Shaping a nanobody against a Fur family regulator

The target is a Fur family transcriptional regulator from Aminiphilus, or possibly one domain of it: MTDDMVRERVEAYLQLLRERGCRLTEQRRIIIETLLENAEASVSVRDLAAKVHEKDASVGFATVYRTLLILEEMDILHQTNLGEGFSRFVLSEKGVHVHVRCRVCGAVTRLEQEDAKEKILEEWVAEKGFSLVPQSVQLAGICEECRRAGRREEDASPGPAFCDRAGPMRPFCRRRRFRGEFA

The starting binder is a nanobody (VHH): QVQLQESGGGLVQAGGSLRLSCAASGNTSGIRFWGWYRQAPGKERELVAGIDSNGYTYYADSVKGRFTISRDNAKNTVYLQMNSLKPEDTAVYYCAVIARRGGRRGSFYDYWGQGTQVTVSS

Residues are numbered sequentially along each chain, rather than by an antibody scheme. All structures and effects on binding described here come from a predictive model, not from experiments at the bench.

The site is largely helical. One target helix presents Phe61, Ala62, Tyr65, Arg66, Leu69, Ile70, Glu72, Glu73 and Met74, mixing nonpolar surface with charged groups. Arg20 lies near its far end, while Val45 and Arg46 lie near Phe61. Alongside are Gln79, on a strand, and a loop carrying Asn81, Gly85, Phe86 and Ser87.

The starting nanobody meets the helix with CDR1 and CDR3, two of its three binding loops, while CDR2 reaches the strand and loop. Each design below makes one substitution in the running best, which at first is the starting sequence.

The first design changes the binder's Tyr58 to Glu in CDR2, and it is predicted to bind more tightly. The tyrosine rests against the target's Val45 and Phe61, whereas the glutamate only grazes these residues, along with Arg46, Phe86 and Ser87. The whole binder shifts. Its Glu44 gains a hydrogen bond to the target's His53, its Thr57 forms a backbone-to-backbone hydrogen bond with Gly85, and its Arg100 settles against Glu73, although its Asp52 loses a hydrogen bond to Tyr65. Since Glu58 does little directly, the benefit may come from the new seating that removing the ring allows. This design becomes the running best.

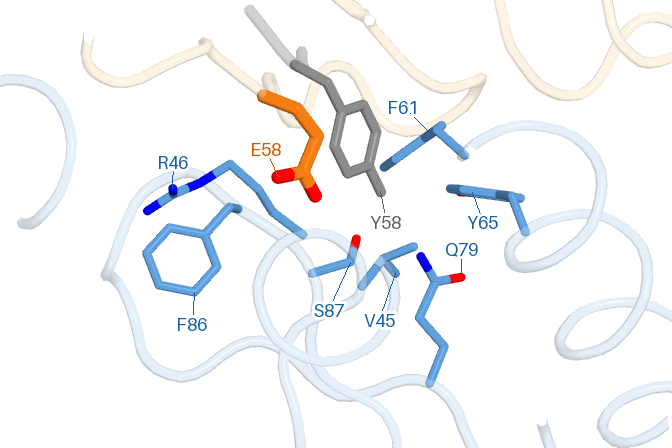
Tyr58 to Glu near the target's Val45, Arg46 and Phe61, with the old side chain in gray, the new one in orange and target residues in blue. Throughout, dashed lines are the polar contacts of just the one model drawn; a bond that most other predictions lack is treated as absent in the text.

Next, the binder's Asp110 to Glu, in CDR3, leaves predicted binding about the same. Both acids form a salt bridge, a pairing of opposite charges, with the target's Arg66. The longer glutamate also reaches Ala62, but that brings no evident benefit, so Asp110 stays.

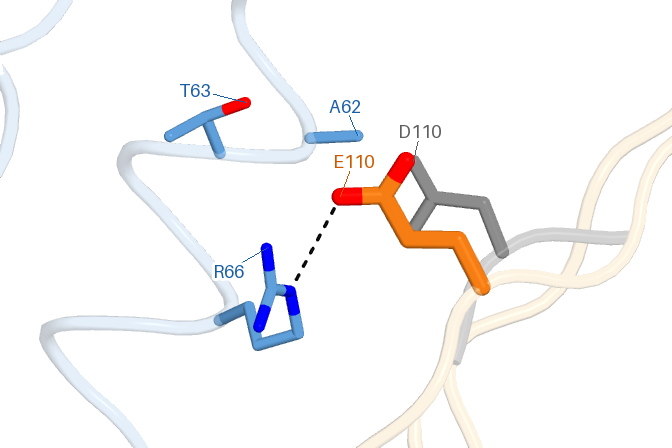
Asp110 to Glu beside the target's Ala62, Thr63 and Arg66.

Changing the same Asp110 to Trp makes the nanobody far less likely to bind, by the model. The variant cannot be placed reliably on the target, so there are no new contacts to read. Tryptophan cannot make the salt bridge to Arg66, and its large ring may be hard to accommodate, but this design cannot separate those possibilities. The substitution is dropped.

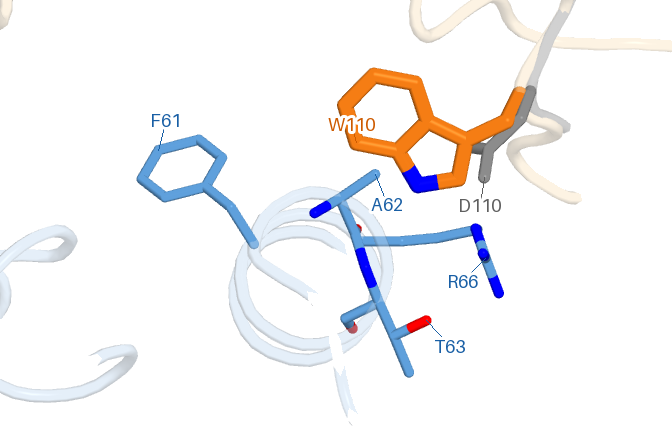
Asp110 to Trp, laid onto the earlier design's pose, with the target's Phe61, Ala62, Thr63 and Arg66.

With Gly106 to Phe, also in CDR3, the binder is predicted to bind more tightly. Glycine has no side chain and offers only a backbone hydrogen bond to the target's Glu73. Phenylalanine keeps that bond and lays its ring against Arg20, Glu73 and Met74, while the binder's Arg100 loses its close packing with Glu73. Charged residues have nonpolar stems, and together with methionine these probably make a useful surface for a ring. Phe106 joins Glu58 in the running best.

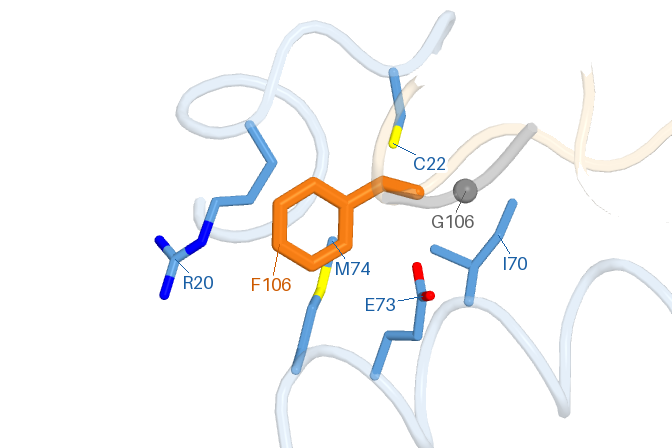
Gly106 to Phe among the target's Arg20, Cys22, Ile70, Glu73 and Met74.

Back in CDR2, Tyr56 to Trp makes no real difference to predicted binding. The binder's tyrosine lies against the target's Asn81, Phe86 and Ser87, and tryptophan keeps these contacts while extending to Gln79 and Thr80. Touching more of the target does not automatically improve a design, and Tyr56 is retained.

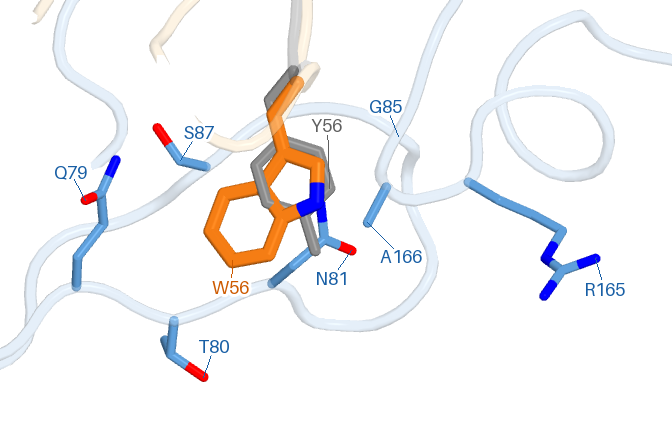
Tyr56 to Trp, with target residues including Gln79, Thr80, Asn81 and Ser87.

The binder's Asp110 to Gly is predicted to bind about as well as the running best. Aspartate both leans against the target's Arg66 and pairs with its charge, whereas glycine hardly meets it. The salt bridge therefore seems dispensable, and its loss alone is unlikely to explain the tryptophan result. With nothing gained, Asp110 remains.

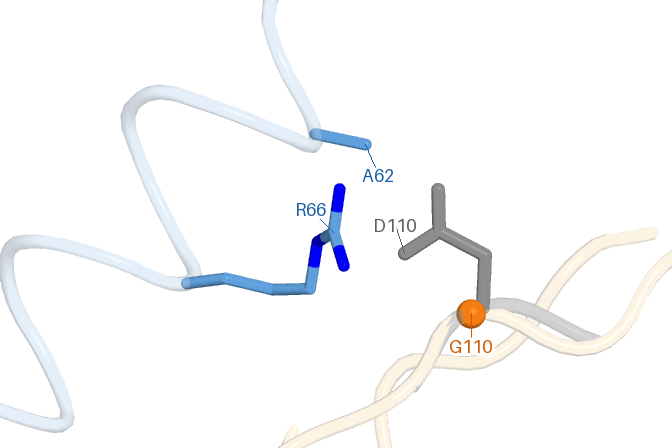
Asp110 to Gly next to the target's Ala62 and Arg66.

After Phe108 to Lys in CDR3, the binder is much less likely to bind, according to the model. The phenylalanine sits against the target's Arg66, Leu69, Ile70 and Glu73, and with lysine the model finds no convincing arrangement of the complex. A plausible reading is that the ring anchors the loop on the nonpolar patch formed by Leu69 and Ile70. Lysine would cover that patch poorly and bring a positive charge near Arg66. Phe108 is kept.

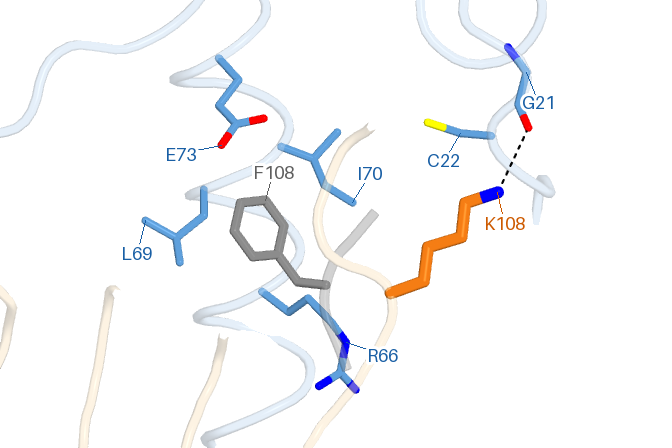
Phe108 to Lys, with target residues including Arg66, Leu69, Ile70 and Glu73.

Ser53 to Ala, in the binder's CDR2, leaves the binding prediction essentially unchanged. Neither side chain makes a consistent contact with the target, so removing the hydroxyl presumably costs little. Elsewhere, the binder's Tyr56 gains a hydrogen bond to Asn81 and its Phe106 reaches Ile70, without moving the overall result. The substitution is not carried forward.

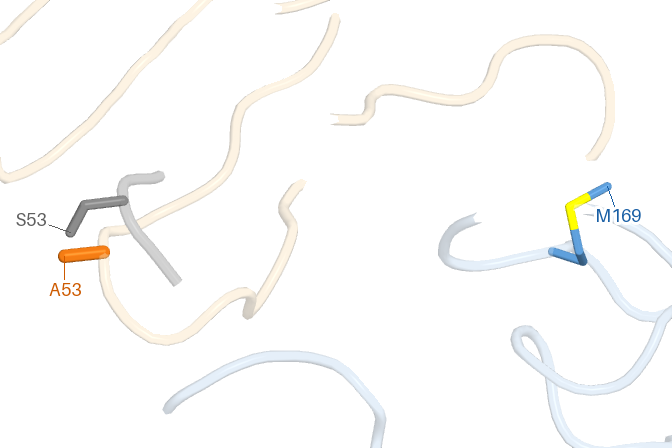
Ser53 to Ala, shown with the target's Met169.

Enlarging the binder's Phe106 to Trp gives much the same predicted binding. Tryptophan preserves the backbone hydrogen bond to the target's Glu73 and the contacts with Arg20, Glu73 and Met74, and it adds Cys22. Either ring suits this spot, which suggests that phenylalanine already covers the useful surface. The running best keeps Phe106.

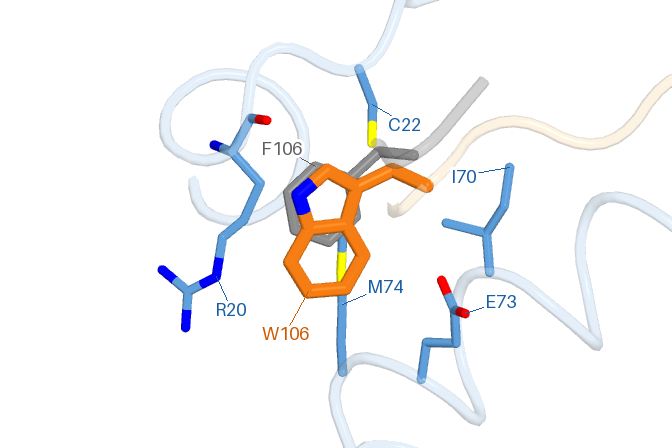
Phe106 to Trp among the target's Arg20, Cys22, Glu73 and Met74.

The design with Asp52 to Asn, in CDR2, is predicted to bind more tightly. In the running best, the binder's aspartate hydrogen-bonds only to the target's Gln79. Asparagine bonds to Tyr65, Gln79 and Ser87, recovering the partners that aspartate has in the starting pose. The binder's Tyr56 also gains a hydrogen bond to Asn81 and a contact with Gly85. Asparagine is about the size of aspartate, but it is neutral and can donate as well as accept hydrogen bonds, which may suit this cluster of uncharged polar groups. Asn52 enters the running best.

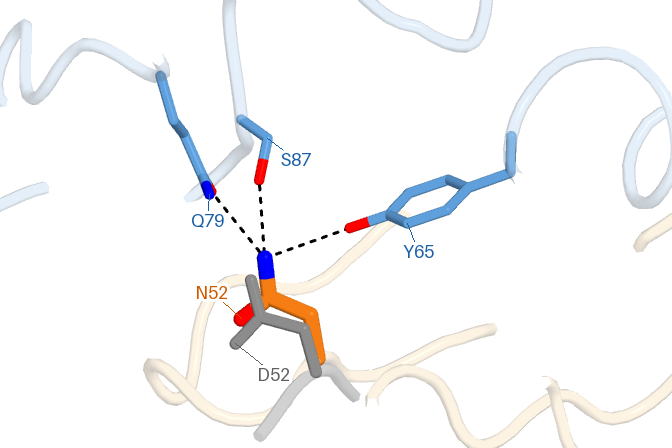
Asp52 to Asn with the target's Tyr65, Gln79 and Ser87.

Tyr56 to Trp, now made alongside Asn52, again leaves predicted binding level. The binder's tyrosine hydrogen-bonds to the target's Asn81 and rests against Asn81, Gly85 and Phe86. Tryptophan spreads over Gln79, Thr80, Asn81, Phe86 and Ser87, but gives up that hydrogen bond and the Gly85 contact, and the binder's Asn52 loses its bond to Tyr65. The gains and losses may cancel, and Tyr56 stays.

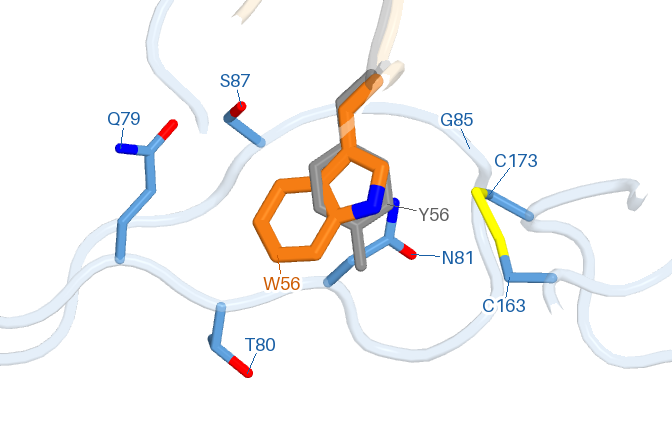
Tyr56 to Trp, with target residues including Gln79, Asn81, Gly85 and Ser87.

With Ile98 to Tyr in CDR3, the nanobody is predicted to bind far more weakly. Isoleucine fits against the target's Ala62, Tyr65 and Arg66, while tyrosine keeps only the first two. The binder's Tyr56 also trades its Gly85 contact for one with Ser87. These modest changes do not fully explain so large a drop, though a long, rigid ring may fit badly where a compact, branched side chain meets the helix. Ile98 is retained.

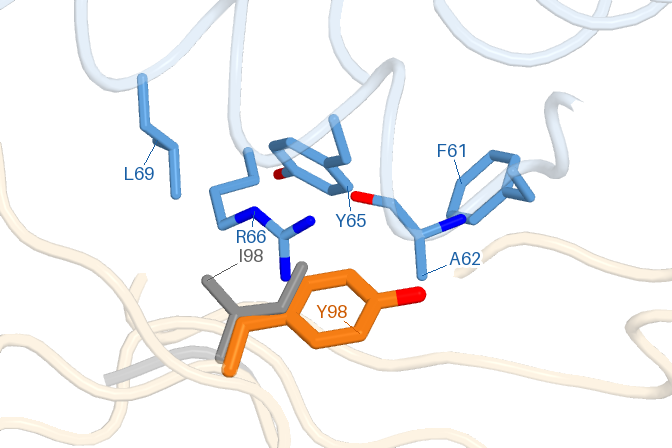
Ile98 to Tyr against the target's Phe61, Ala62, Tyr65, Arg66 and Leu69.

Replacing the binder's Arg105 with Pro, in CDR3, has little effect on predicted binding. In the running best the arginine only brushes the target's Glu73, and proline does likewise, although the binder's Phe108 loses its contact with Glu73. The loop appears to tolerate both the lost charge and a stiffer backbone here. Arg105 stays in place.

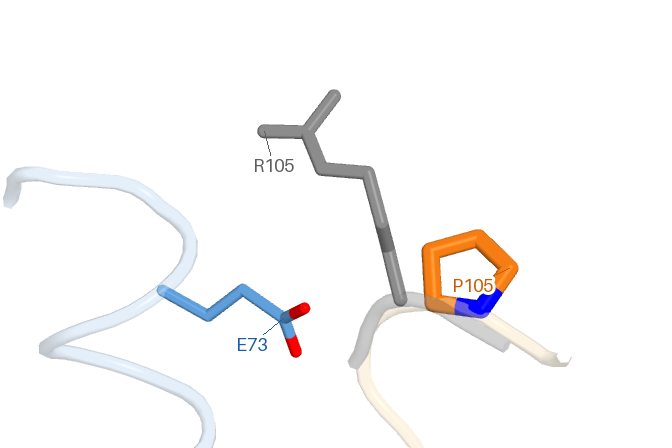
Arg105 to Pro near the target's Glu73.

For Tyr109 to Glu, also in the binder's CDR3, the model expects binding similar to that of the running best. Both residues make only glancing contact with the target's Arg66, and the glutamate forms no salt bridge. An opposite charge nearby evidently does not guarantee a pairing, and the substitution is set aside.

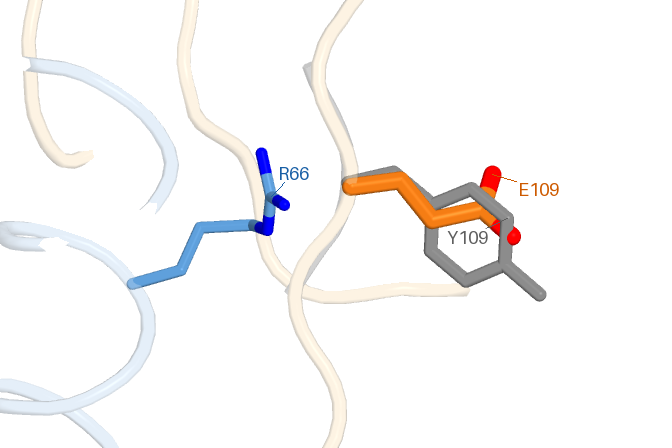
Tyr109 to Glu near the target's Arg66.

Changing the binder's Asp110 to Ser makes binding far less likely, by the model. Aspartate's contact and salt bridge with the target's Arg66 give way to a complex that cannot be positioned with confidence. It is tempting to blame the lost charge, but glycine also lacks it and is tolerated, albeit before Asn52 is introduced. Bulk is no explanation either, since serine is small. The contacts leave this result unexplained, and Asp110 is kept.

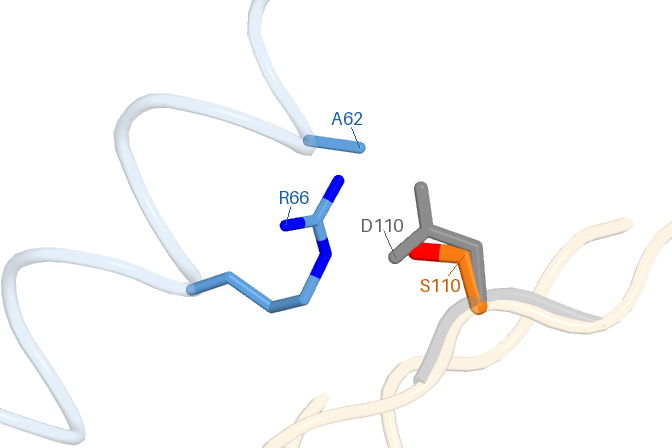
Asp110 to Ser, laid onto the earlier design's pose, with the target's Ala62 and Arg66.

The best design overall combines Tyr58 to Glu, Gly106 to Phe and Asp52 to Asn. It is predicted to bind far more tightly than the starting nanobody, although the model is only moderately confident of its interface.

Its sequence is: QVQLQESGGGLVQAGGSLRLSCAASGNTSGIRFWGWYRQAPGKERELVAGINSNGYTEYADSVKGRFTISRDNAKNTVYLQMNSLKPEDTAVYYCAVIARRGGRRFSFYDYWGQGTQVTVSS

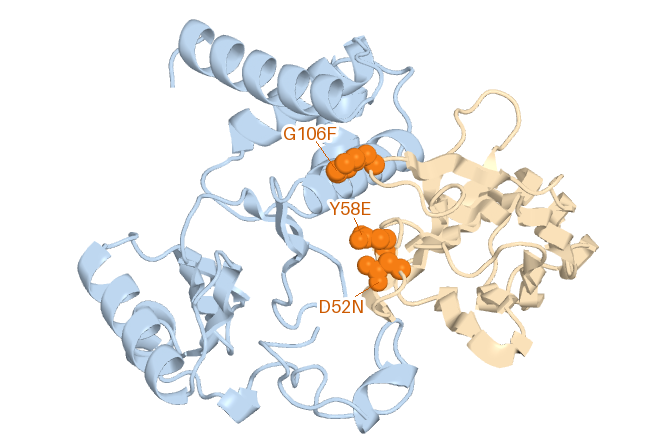
The whole final complex, with the target in pale blue, the binder in pale orange and side chains that differ from the start as orange spheres.

For this target, the predictions favor nonpolar cover along the helix. That means a compact side chain like the binder's Ile98 against the target's Ala62, Tyr65 and Arg66, a ring like Phe108 over Leu69 and Ile70, and Phe or Trp at binder position 106 against Arg20, Glu73 and Met74. In CDR2 they favor a neutral amide at 52 for the target's Tyr65, Gln79 and Ser87, either Tyr or Trp at 56, and Glu over Tyr at 58.

The modelled interface also uses the binder's Phe33 and Leu47 against the target's Phe61, and salt bridges from the binder's Arg32, Asp61 and Arg100 to Glu72, Arg46 and Glu73, respectively, though none of these binder positions is tested by substitution. At binder position 110, an acid facing Arg66 is the cautious choice, even though glycine is tolerated. The predictions argue against Tyr at 98, Lys at 108, and Trp or Ser at 110, and they show no reward for further enlarging the rings at 56 and 106.